Student: The target is acetylglutamate kinase from Eubacteriales, possibly just one domain: MNGMNCKFTERQVKLNNLMRLLWTEHVVWTRFFLISTAFELDDLDDVTNKLMENPTDFAYALSLFYCNQEAMRFEELLTEHIAIAGKLVNLLKRGDTKAADIQRERWYENADEIAVFLGEINPYWDSKAWQSMLYEHLELTEKEAVLILTGQYKEGIEQFDAVQDEALKMGDEMAYGIIKQFGV

The starting minibinder has 91 residues: MLSEENRRQLQAIFEKYNVLPEIQEEFRDFLERLGMSPADVAELIAELRTLRRNNGGGAFAGDPEAQQEIFNDLIFFAMDLFLEMRAARRQ

In silico complex, binder last:
Amino acid sequence: MNGMNCKFTERQVKLNNLMRLLWTEHVVWTRFFLISTAFELDDLDDVTNKLMENPTDFAYALSLFYCNQEAMRFEELLTEHIAIAGKLVNLLKRGDTKAADIQRERWYENADEIAVFLGEINPYWDSKAWQSMLYEHLELTEKEAVLILTGQYKEGIEQFDAVQDEALKMGDEMAYGIIKQFGV
Amino acid sequence: MLSEENRRQLQAIFEKYNVLPEIQEEFRDFLERLGMSPADVAELIAELRTLRRNNGGGAFAGDPEAQQEIFNDLIFFAMDLFLEMRAARRQ
């Protein structure tokens, strides 16, 4: 037993890598969606289909540790999160700020539901901490979208660094909670 | 639902090595919730035979801590298989 020599076991590293991968893919494919929407690229449907694989991949990852109902609930919540984001971005593109405000409110309500749900299934996932991380994720993602929609492309690229850093933080926190709950 | 062949293969392992009832249930529940193809589940069942060998042949027979460790190893094998399946989806 060499646990005293290592900060992380091989299992812990694998789990952390998986969570970082899934959260990074979440924000990467969201950025591709933002670009394809802003410029009306012909790949929009294919990019959207690829992005919508992300909640299913998260559900599989959670199924390694949690019951099917819990994994499917997270899939449902994250699918809704992406769908609301898509509606919001299209409304912002059209300049329909009143409808955009309604969708933004729904988006933050969905984030609250995700935070509550995560706190319910894992005692090491604090709901208020997840709410804070998800609110930051939403803020950073909308700012990225607006920068792209308003032609501030260099700033949009720079904004993505912050978006990716938040995704990695959520990946680390998700992995940490699973490690603690299940003794990984 | 596990395929009929997968259930037979898994049951044979449970009977041969006297796997504890609660651990049998954990293995079945795990394999069912992953939603894998029968061929992929057969690969996981084959891995159980390898994991049993690594734990001295008696790990399934009455040592809950050893059986739980084998279950944890199976979880991480399924994680590796998931990553392979994702790579195979690309064309």
């Amino acid at each position: 037993m060499n646990g005293m020599n290592c900060k992380f076991t091989e299992r812990q590293v694998k789990l952390n890598n998986l969570m970082r991968l899934l959260w990074t893919e979440h924000v990467v494919w969201t950025r591709f969606f933002l670009i394809s929407t802003a410029f009306e690229l012909d790949d929009l449907d294919d990019v959207t289909n690829k992005l919508m694989e992300n909640p299913t991949d998260f559900a599989y990852a959670l199924s390694l540790f949690y019951c099917n109902q819990e994994a499917m609930r997270f899939e449902e919540l994250l699918t809704e999160h992406i769908a609301i984001a898509g509606k919001l971005v299209n409304l912002l593109k059209r300049g329909d700020t009143k409808a955009a405000d309604i969708q933004r409110e729904r988006w933050y309500e969905n984030a609250d539901e995700i935070a509550v749900f995560l706190g319910e299934i894992n005692p090491y996932w604090d709901s208020k901490a997840w709410q804070s991380m998800l609110y930051e994720h939403l803020e950073l993602t909308e700012k990225e979208a607006v920068l792209i929609l308003t032609g501030q492309y260099k700033e949009g690229i720079e904004q993505f660094d912050a978006v990716q850093d938040e995704a990695l933080k959520m990946g680390d926190e998700m992995a940490y909670g699973i490690i603690k709950q299940f003794g990984v | 639902m596990l395929s009929e062949e997968n259930r037979r293969q898994l049951q044979a392992i449970f009977e041969k090595y006297n796997v504890l009832p609660e651990i049998q249930e954990e293995f079945r529940d795990f394999l069912e919730r992953l939603g894998m193809s029968p061929a992929d589940v057969a690969e996981l069942i084959a891995e159980l035979r390898t994991l049993r060998r690594n734990n001295g042949g008696g790990a399934f027979a009455g040592d809950p801590e050893a059986q739980q460790e084998i279950f944890n190893d199976l979880i991480f094998f399924a994680m590796d298989l998931f990553l392979e399946m994702r790579a195979a989806r690309r064309q």

What is the site like?

Tutor: It is mostly helical. The target offers hydrophobic Leu15, Leu18, Tyr60, Leu64 and Phe65, basic Arg11 and Lys14, and acidic Glu25 and Asp57, mainly facing the binder's fourth helix. Every structure and outcome here is computed, not measured.

Student: The first trial is Asn72Leu+Phe82Trp. Binder Asn72 touches target Arg11, and Phe82 rests on target Leu18, Asp57 and Tyr60. Is it worth pursuing?

Tutor: Yes, it is predicted to bind better and becomes the parent sequence, the best so far. Leu72 adds target Val184, and Trp82 adds target Leu22 and Ala61. Either may help by burying more nonpolar surface.

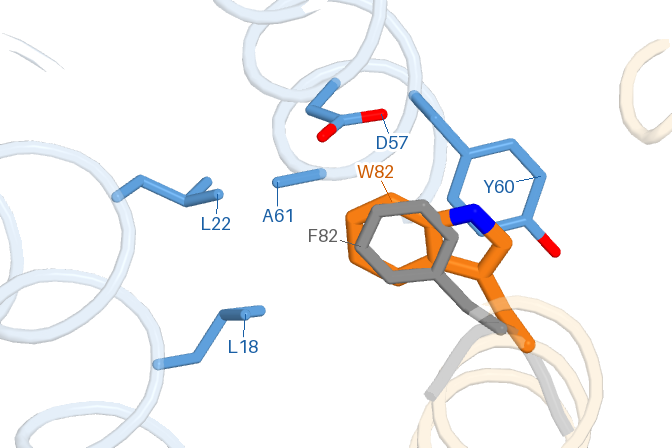
Phe82Trp near target Leu18, Leu22 and Tyr60, with the old side chain gray, the new orange and the target blue. Dashes in these pictures mark polar contacts in a single prediction; the text counts only contacts that most of the models share.

Student: Is Met36Leu+Ile75Met+Met79Phe+Arg89Asp worth synthesizing? The old residues respectively graze target Tyr60, touch Phe65, touch Leu18 and Leu64, and pair with Asp57.

Tutor: No, predicted binding is far worse. Leu36 and Asp89 lose contact, Met75 shifts to target Leu64, and Phe79 adds target Leu15. Crowding at 79 or repulsion between Asp89 and target Asp57 could contribute.

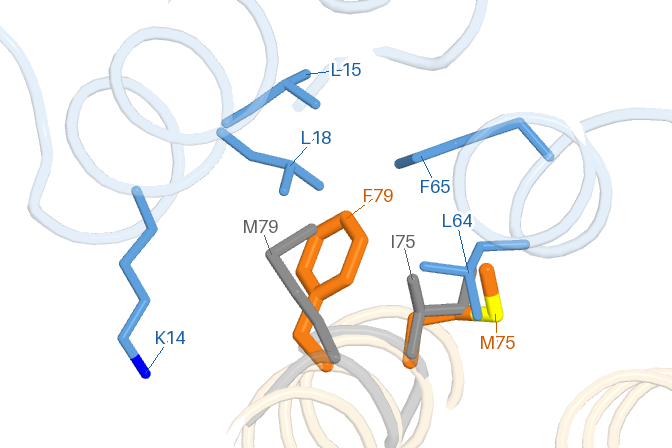
Met79Phe and Ile75Met near target Leu15, Leu18, Leu64 and Phe65.

Student: Does Glu69Asp+Met79Thr bring stronger binding? Glu69 forms a salt bridge and backbone hydrogen bond with target Arg11; Met79 meets target Leu18 and Leu64.

Tutor: No, modelled binding weakens greatly, and no reliable complex emerges. Aspartate may be too short for the bridge, or threonine's branching may strain the helix.

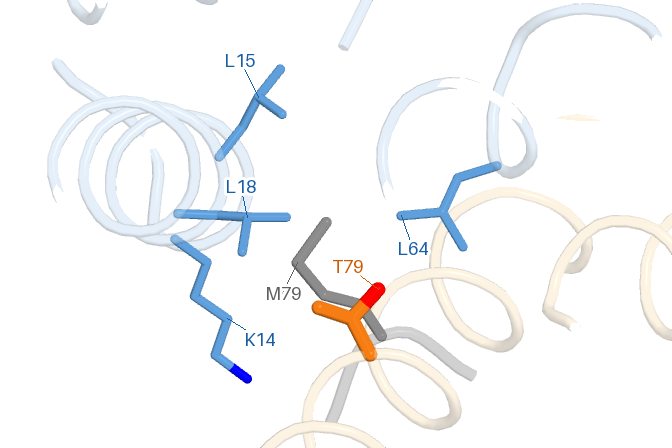
Met79Thr near target Leu18 and Leu64.

Student: Would Arg89Lys+Arg90Pro make the complex more or less stable? Arg89 pairs with target Asp57, and Arg90 with target Glu25, near target Lys50.

Tutor: About equally stable in the prediction, so the parent sequence stays. Both bridges vanish, while binder Pro38 and Ile45 gain packing. These terminal charges seem dispensable.

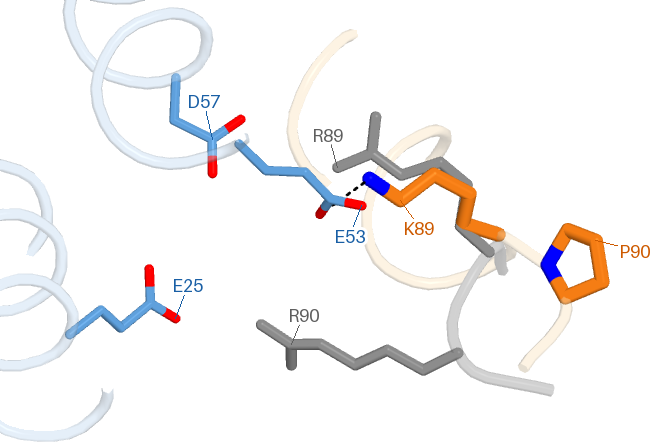
Arg89Lys and Arg90Pro near target Glu25, Glu53 and Asp57.

Student: Does Ala42Ser+Ala78Val give the target a stronger partner? Ala42 has no lasting contact, and Ala78 just brushes target Leu64.

Tutor: Yes, a stronger predicted partner, and both mutations carry forward. Ser42 hydrogen-bonds to the backbone of target Asn68, while Val78 packs against target Leu64. Either small addition could improve the fit, even though binder Arg89 loses its bridge.

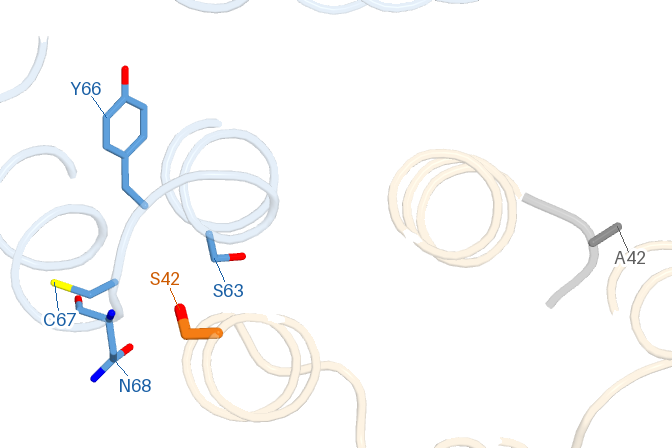
Ala42Ser near target Tyr66, Cys67 and Asn68, with the old binder overlaid on the new pose.

Student: Does Met36Ile+Ser42Ala+Leu72Asn+Phe76Asp strengthen binding? Met36 makes a backbone hydrogen bond with target Tyr60. Ser42 holds target Asn68, Leu72 touches target Arg11 and Val184, and Phe76 contacts target Arg11, Lys14, Leu15, Phe65 and Val184.

Tutor: No, predicted binding is much weaker, without a dependable pose. The starting design docks with Ala42 and Asn72, so I chiefly suspect Asp76, which puts a charge where a ring was packed.

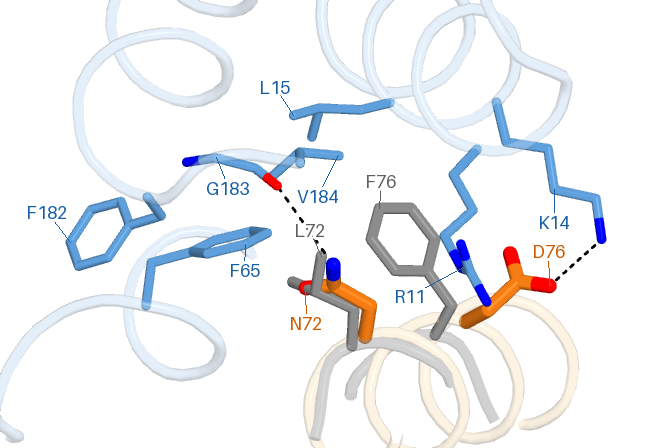
Phe76Asp and Leu72Asn near target Arg11, Leu15, Phe65 and Val184.

Student: Is Val41Ser+Ile75Trp worth pursuing? Val41 sits against target Tyr60, Ser63 and Leu64, and Ile75 against target Phe65.

Tutor: No, it is predicted to bind far worse. Ser41 only skims target Tyr60. Trp75 keeps target Phe65 and adds packing and a hydrogen bond at target Leu64. Lost hydrophobic cover at 41, or excess bulk at 75, may outweigh that.

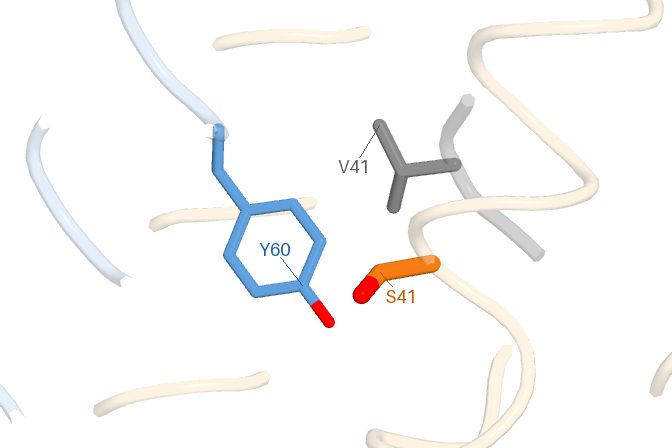
Val41Ser near target Tyr60, with the old binder overlaid on the new pose.

Student: Should I synthesize Asp73Glu+Asp80Leu for tighter binding? Asp73 pairs with target Arg11, and Asp80 with target Lys14.

Tutor: No, expect far worse binding; no trustworthy pose appears. Leucine cannot balance the lysine's charge, and the longer glutamate may misalign the other bridge.

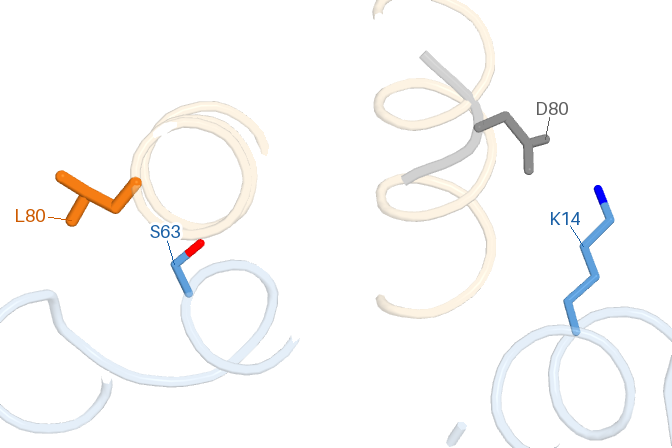
Asp80Leu near target Lys14, with the variant overlaid on the earlier pose.

Student: Does Val41Ile+Thr50Glu+Gly62Ala+Met79Ala bring stronger binding? Val41 touches target Tyr60, Ser63 and Leu64, and Met79 target Leu18 and Leu64. Thr50 and Gly62 make no steady contact.

Tutor: Yes, modelled binding is stronger, making this the parent sequence. Ile41 keeps its three neighbors, Ala79 keeps only target Leu64, and Glu50 and Ala62 stay clear. Binder Ser42 gains target Tyr66 and Cys67, and binder Met85 regains target Tyr60. The helices may seat more snugly, though no single mutation earns the credit. Lost size alone seems not to explain the Thr79 trial.

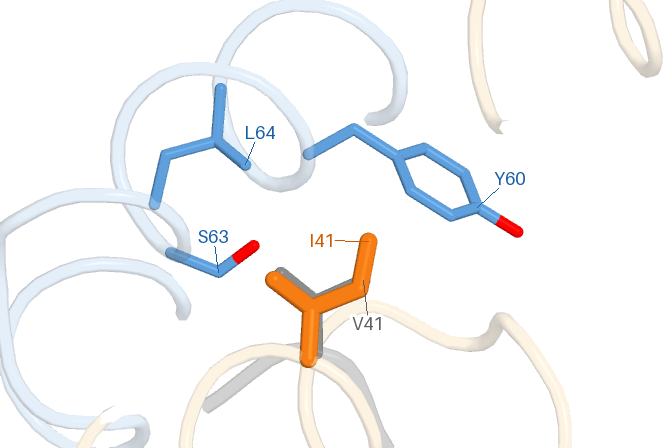
Val41Ile near target Tyr60, Ser63 and Leu64.

Student: What would Gln9Ala+Arg49Gln do to the complex's stability? Gln9 has no target partner; Arg49 hydrogen-bonds to the backbone of target Phe65.

Tutor: The computed complex is less stable. Neither new residue makes steady contact, and the latest gains at binder Ser42 and Met85 disappear. Glutamine is probably too short to replace arginine's bond.

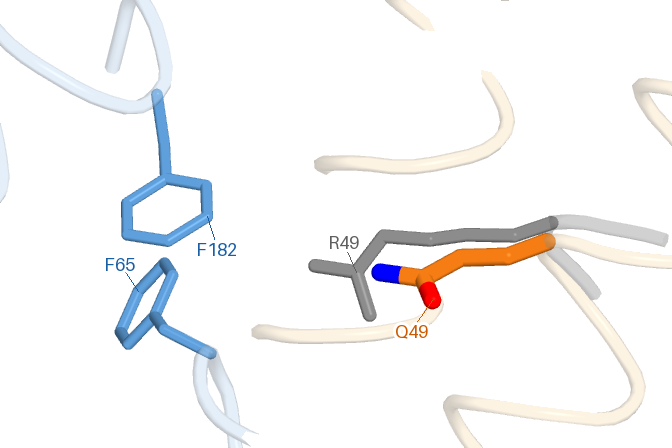
Arg49Gln near target Phe65 and Phe182.

Student: Does Pro38Leu+Glu69Lys make a stronger partner? Pro38 nestles against target Ala59, Tyr60 and Met72, and Glu69 pairs with target Arg11.

Tutor: No, a much weaker one is predicted. Leu38 retains only target Ala59, and Lys69 loses contact. Lysine likely repels the arginine, while leucine may fit proline's niche poorly.

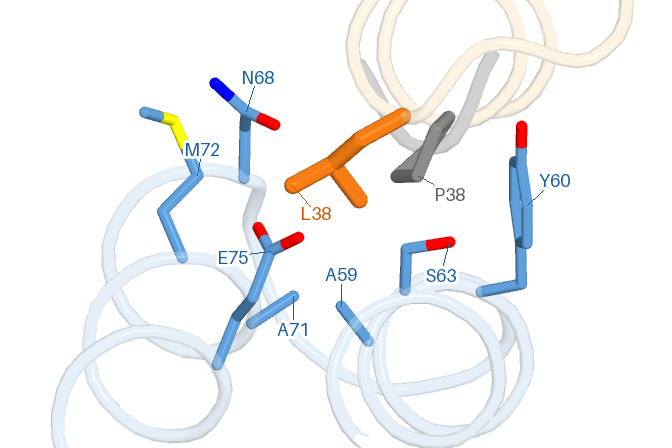
Pro38Leu near target Ala59, Tyr60 and Met72.

Student: Does Arg49Ala+Glu69Asp+Leu72Arg+Arg90Thr strengthen binding? The old residues respectively contact target Phe65, Arg11, Arg11 plus Val184, and Glu25.

Tutor: No, predicted binding drops sharply, with no credible pose. Arg72 would put positive charge beside target Arg11, and Asp69 again accompanies a collapse, though never alone.

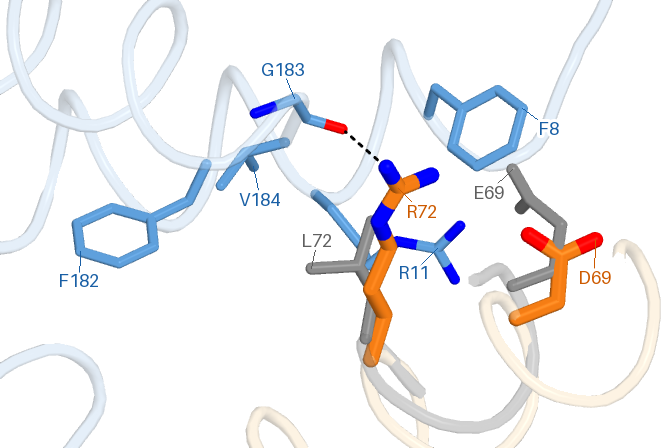
Leu72Arg and Glu69Asp near target Arg11 and Val184.

Student: Is Phe30Leu+Leu34Ser worth pursuing? Neither old residue steadily touches the target.

Tutor: Not for binding, which is predicted to be about unchanged, so the parent sequence stays. The replacements also lie outside the interface, which probably explains it.

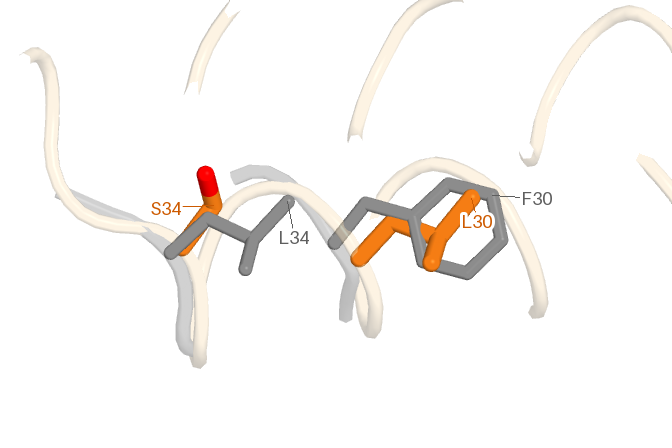
Phe30Leu and Leu34Ser, with no target residue close enough to draw.

Student: Is Met36Thr+Phe76Tyr+Asp80Gln+Arg90Tyr worth making? Met36 bonds with target Tyr60, Phe76 has five target neighbors, and Asp80 and Arg90 pair with target Lys14 and Glu25.

Tutor: No, it is expected to bind far worse. Thr36 loses its bond and Gln80 its bridge. Tyr76 hydrogen-bonds to target Arg11's backbone but leaves target Leu15 and Phe65, while Tyr90 bonds to target Lys50 and Glu53. New hydrogen bonds apparently cannot repay the lost packing and charge pairing.

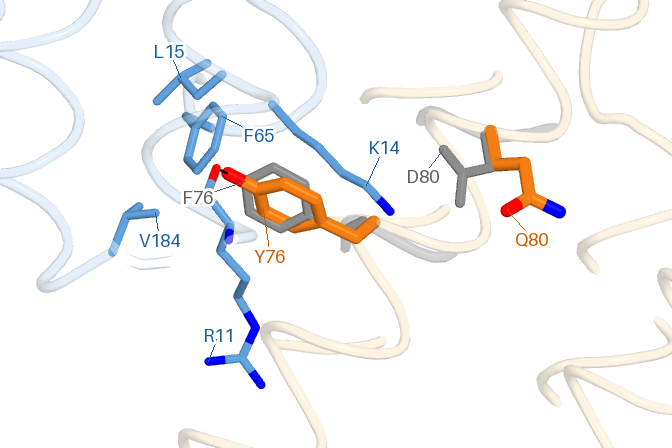
Phe76Tyr and Asp80Gln near target Arg11, Lys14, Leu15 and Phe65.

Student: Does Ser37Ile+Glu69Gln bring stronger binding? Ser37 grazes target Tyr60, and Glu69 pairs with target Arg11.

Tutor: No, modelled binding weakens greatly. Ile37 still just grazes the tyrosine; Gln69 hydrogen-bonds to the arginine but cannot form a salt bridge. That suggests the charge matters, although Ile37 could also disturb its loop.

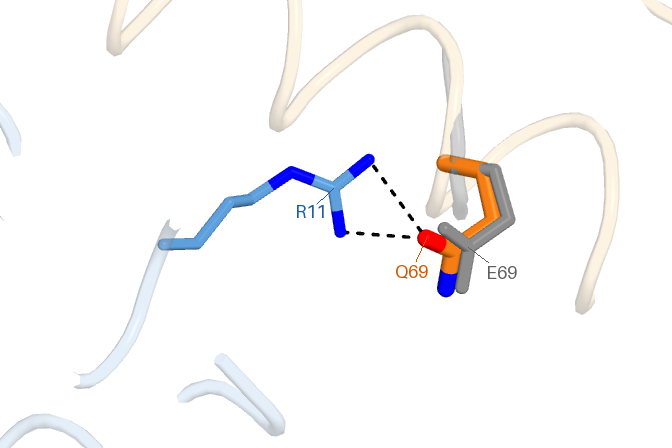
Glu69Gln near target Arg11.

Student: Would Trp82Glu+Arg86Lys stabilize or destabilize the complex? Trp82 covers target Leu18, Asp57, Tyr60 and Ala61; Arg86 bridges target Glu25 and Asp57.

Tutor: It is far less stable in the prediction. Glu82 keeps only target Tyr60, and Lys86 only target Asp57. Glutamate probably uncovers a hydrophobic patch while adding negative charge near that aspartate.

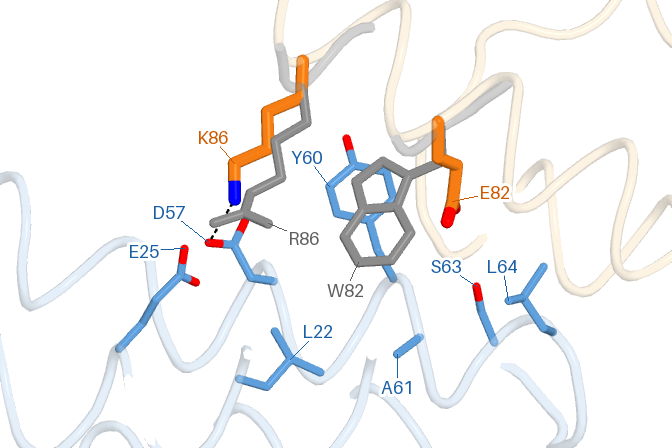
Trp82Glu and Arg86Lys near target Glu25, Asp57 and Tyr60.

Student: Which design is best overall?

Tutor: The one carrying Val41Ile+Ala42Ser+Thr50Glu+Gly62Ala+Asn72Leu+Ala78Val+Met79Ala+Phe82Trp. It is predicted to bind far better than the start, with a confidently modelled interface: MLSEENRRQLQAIFEKYNVLPEIQEEFRDFLERLGMSPADISELIAELRELRRNNGGGAFAADPEAQQEIFLDLIFFVADLWLEMRAARRQ

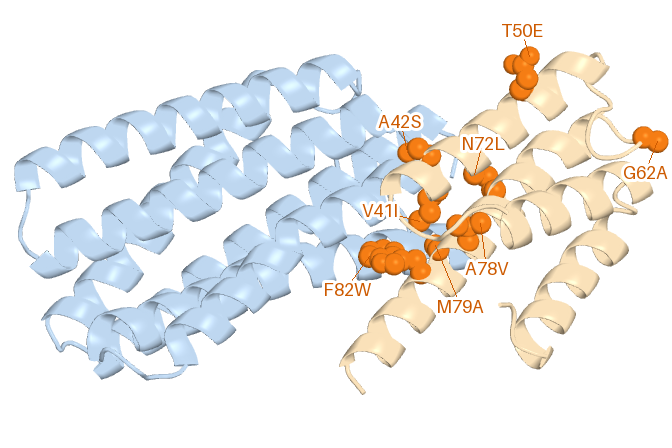
The final complex, target pale blue and binder pale orange, with side chains differing from the start as orange spheres.

Student: What does this target want from a binder?

Tutor: Mutations came in groups, so individual roles are inferred. The predictions favor hydrophobic binder residues: Phe76 over target Leu15 and Phe65, Trp82 and Ile41 around target Tyr60, Leu72 by target Val184, and compact Val78 and Ala79 against target Leu64.

Around these, they favor binder Glu69 and Asp73 facing target Arg11, Asp80 facing target Lys14, and Arg86 between target Glu25 and Asp57. Binder Ser42 and Arg49 supply hydrogen bonds to the target's backbone, while positions 30, 34, 89 and 90 look more tolerant.

They disfavor polar replacements at binder positions 41, 76 and 82, removing the acids at 69 or 80, and placing positive charge beside target Arg11.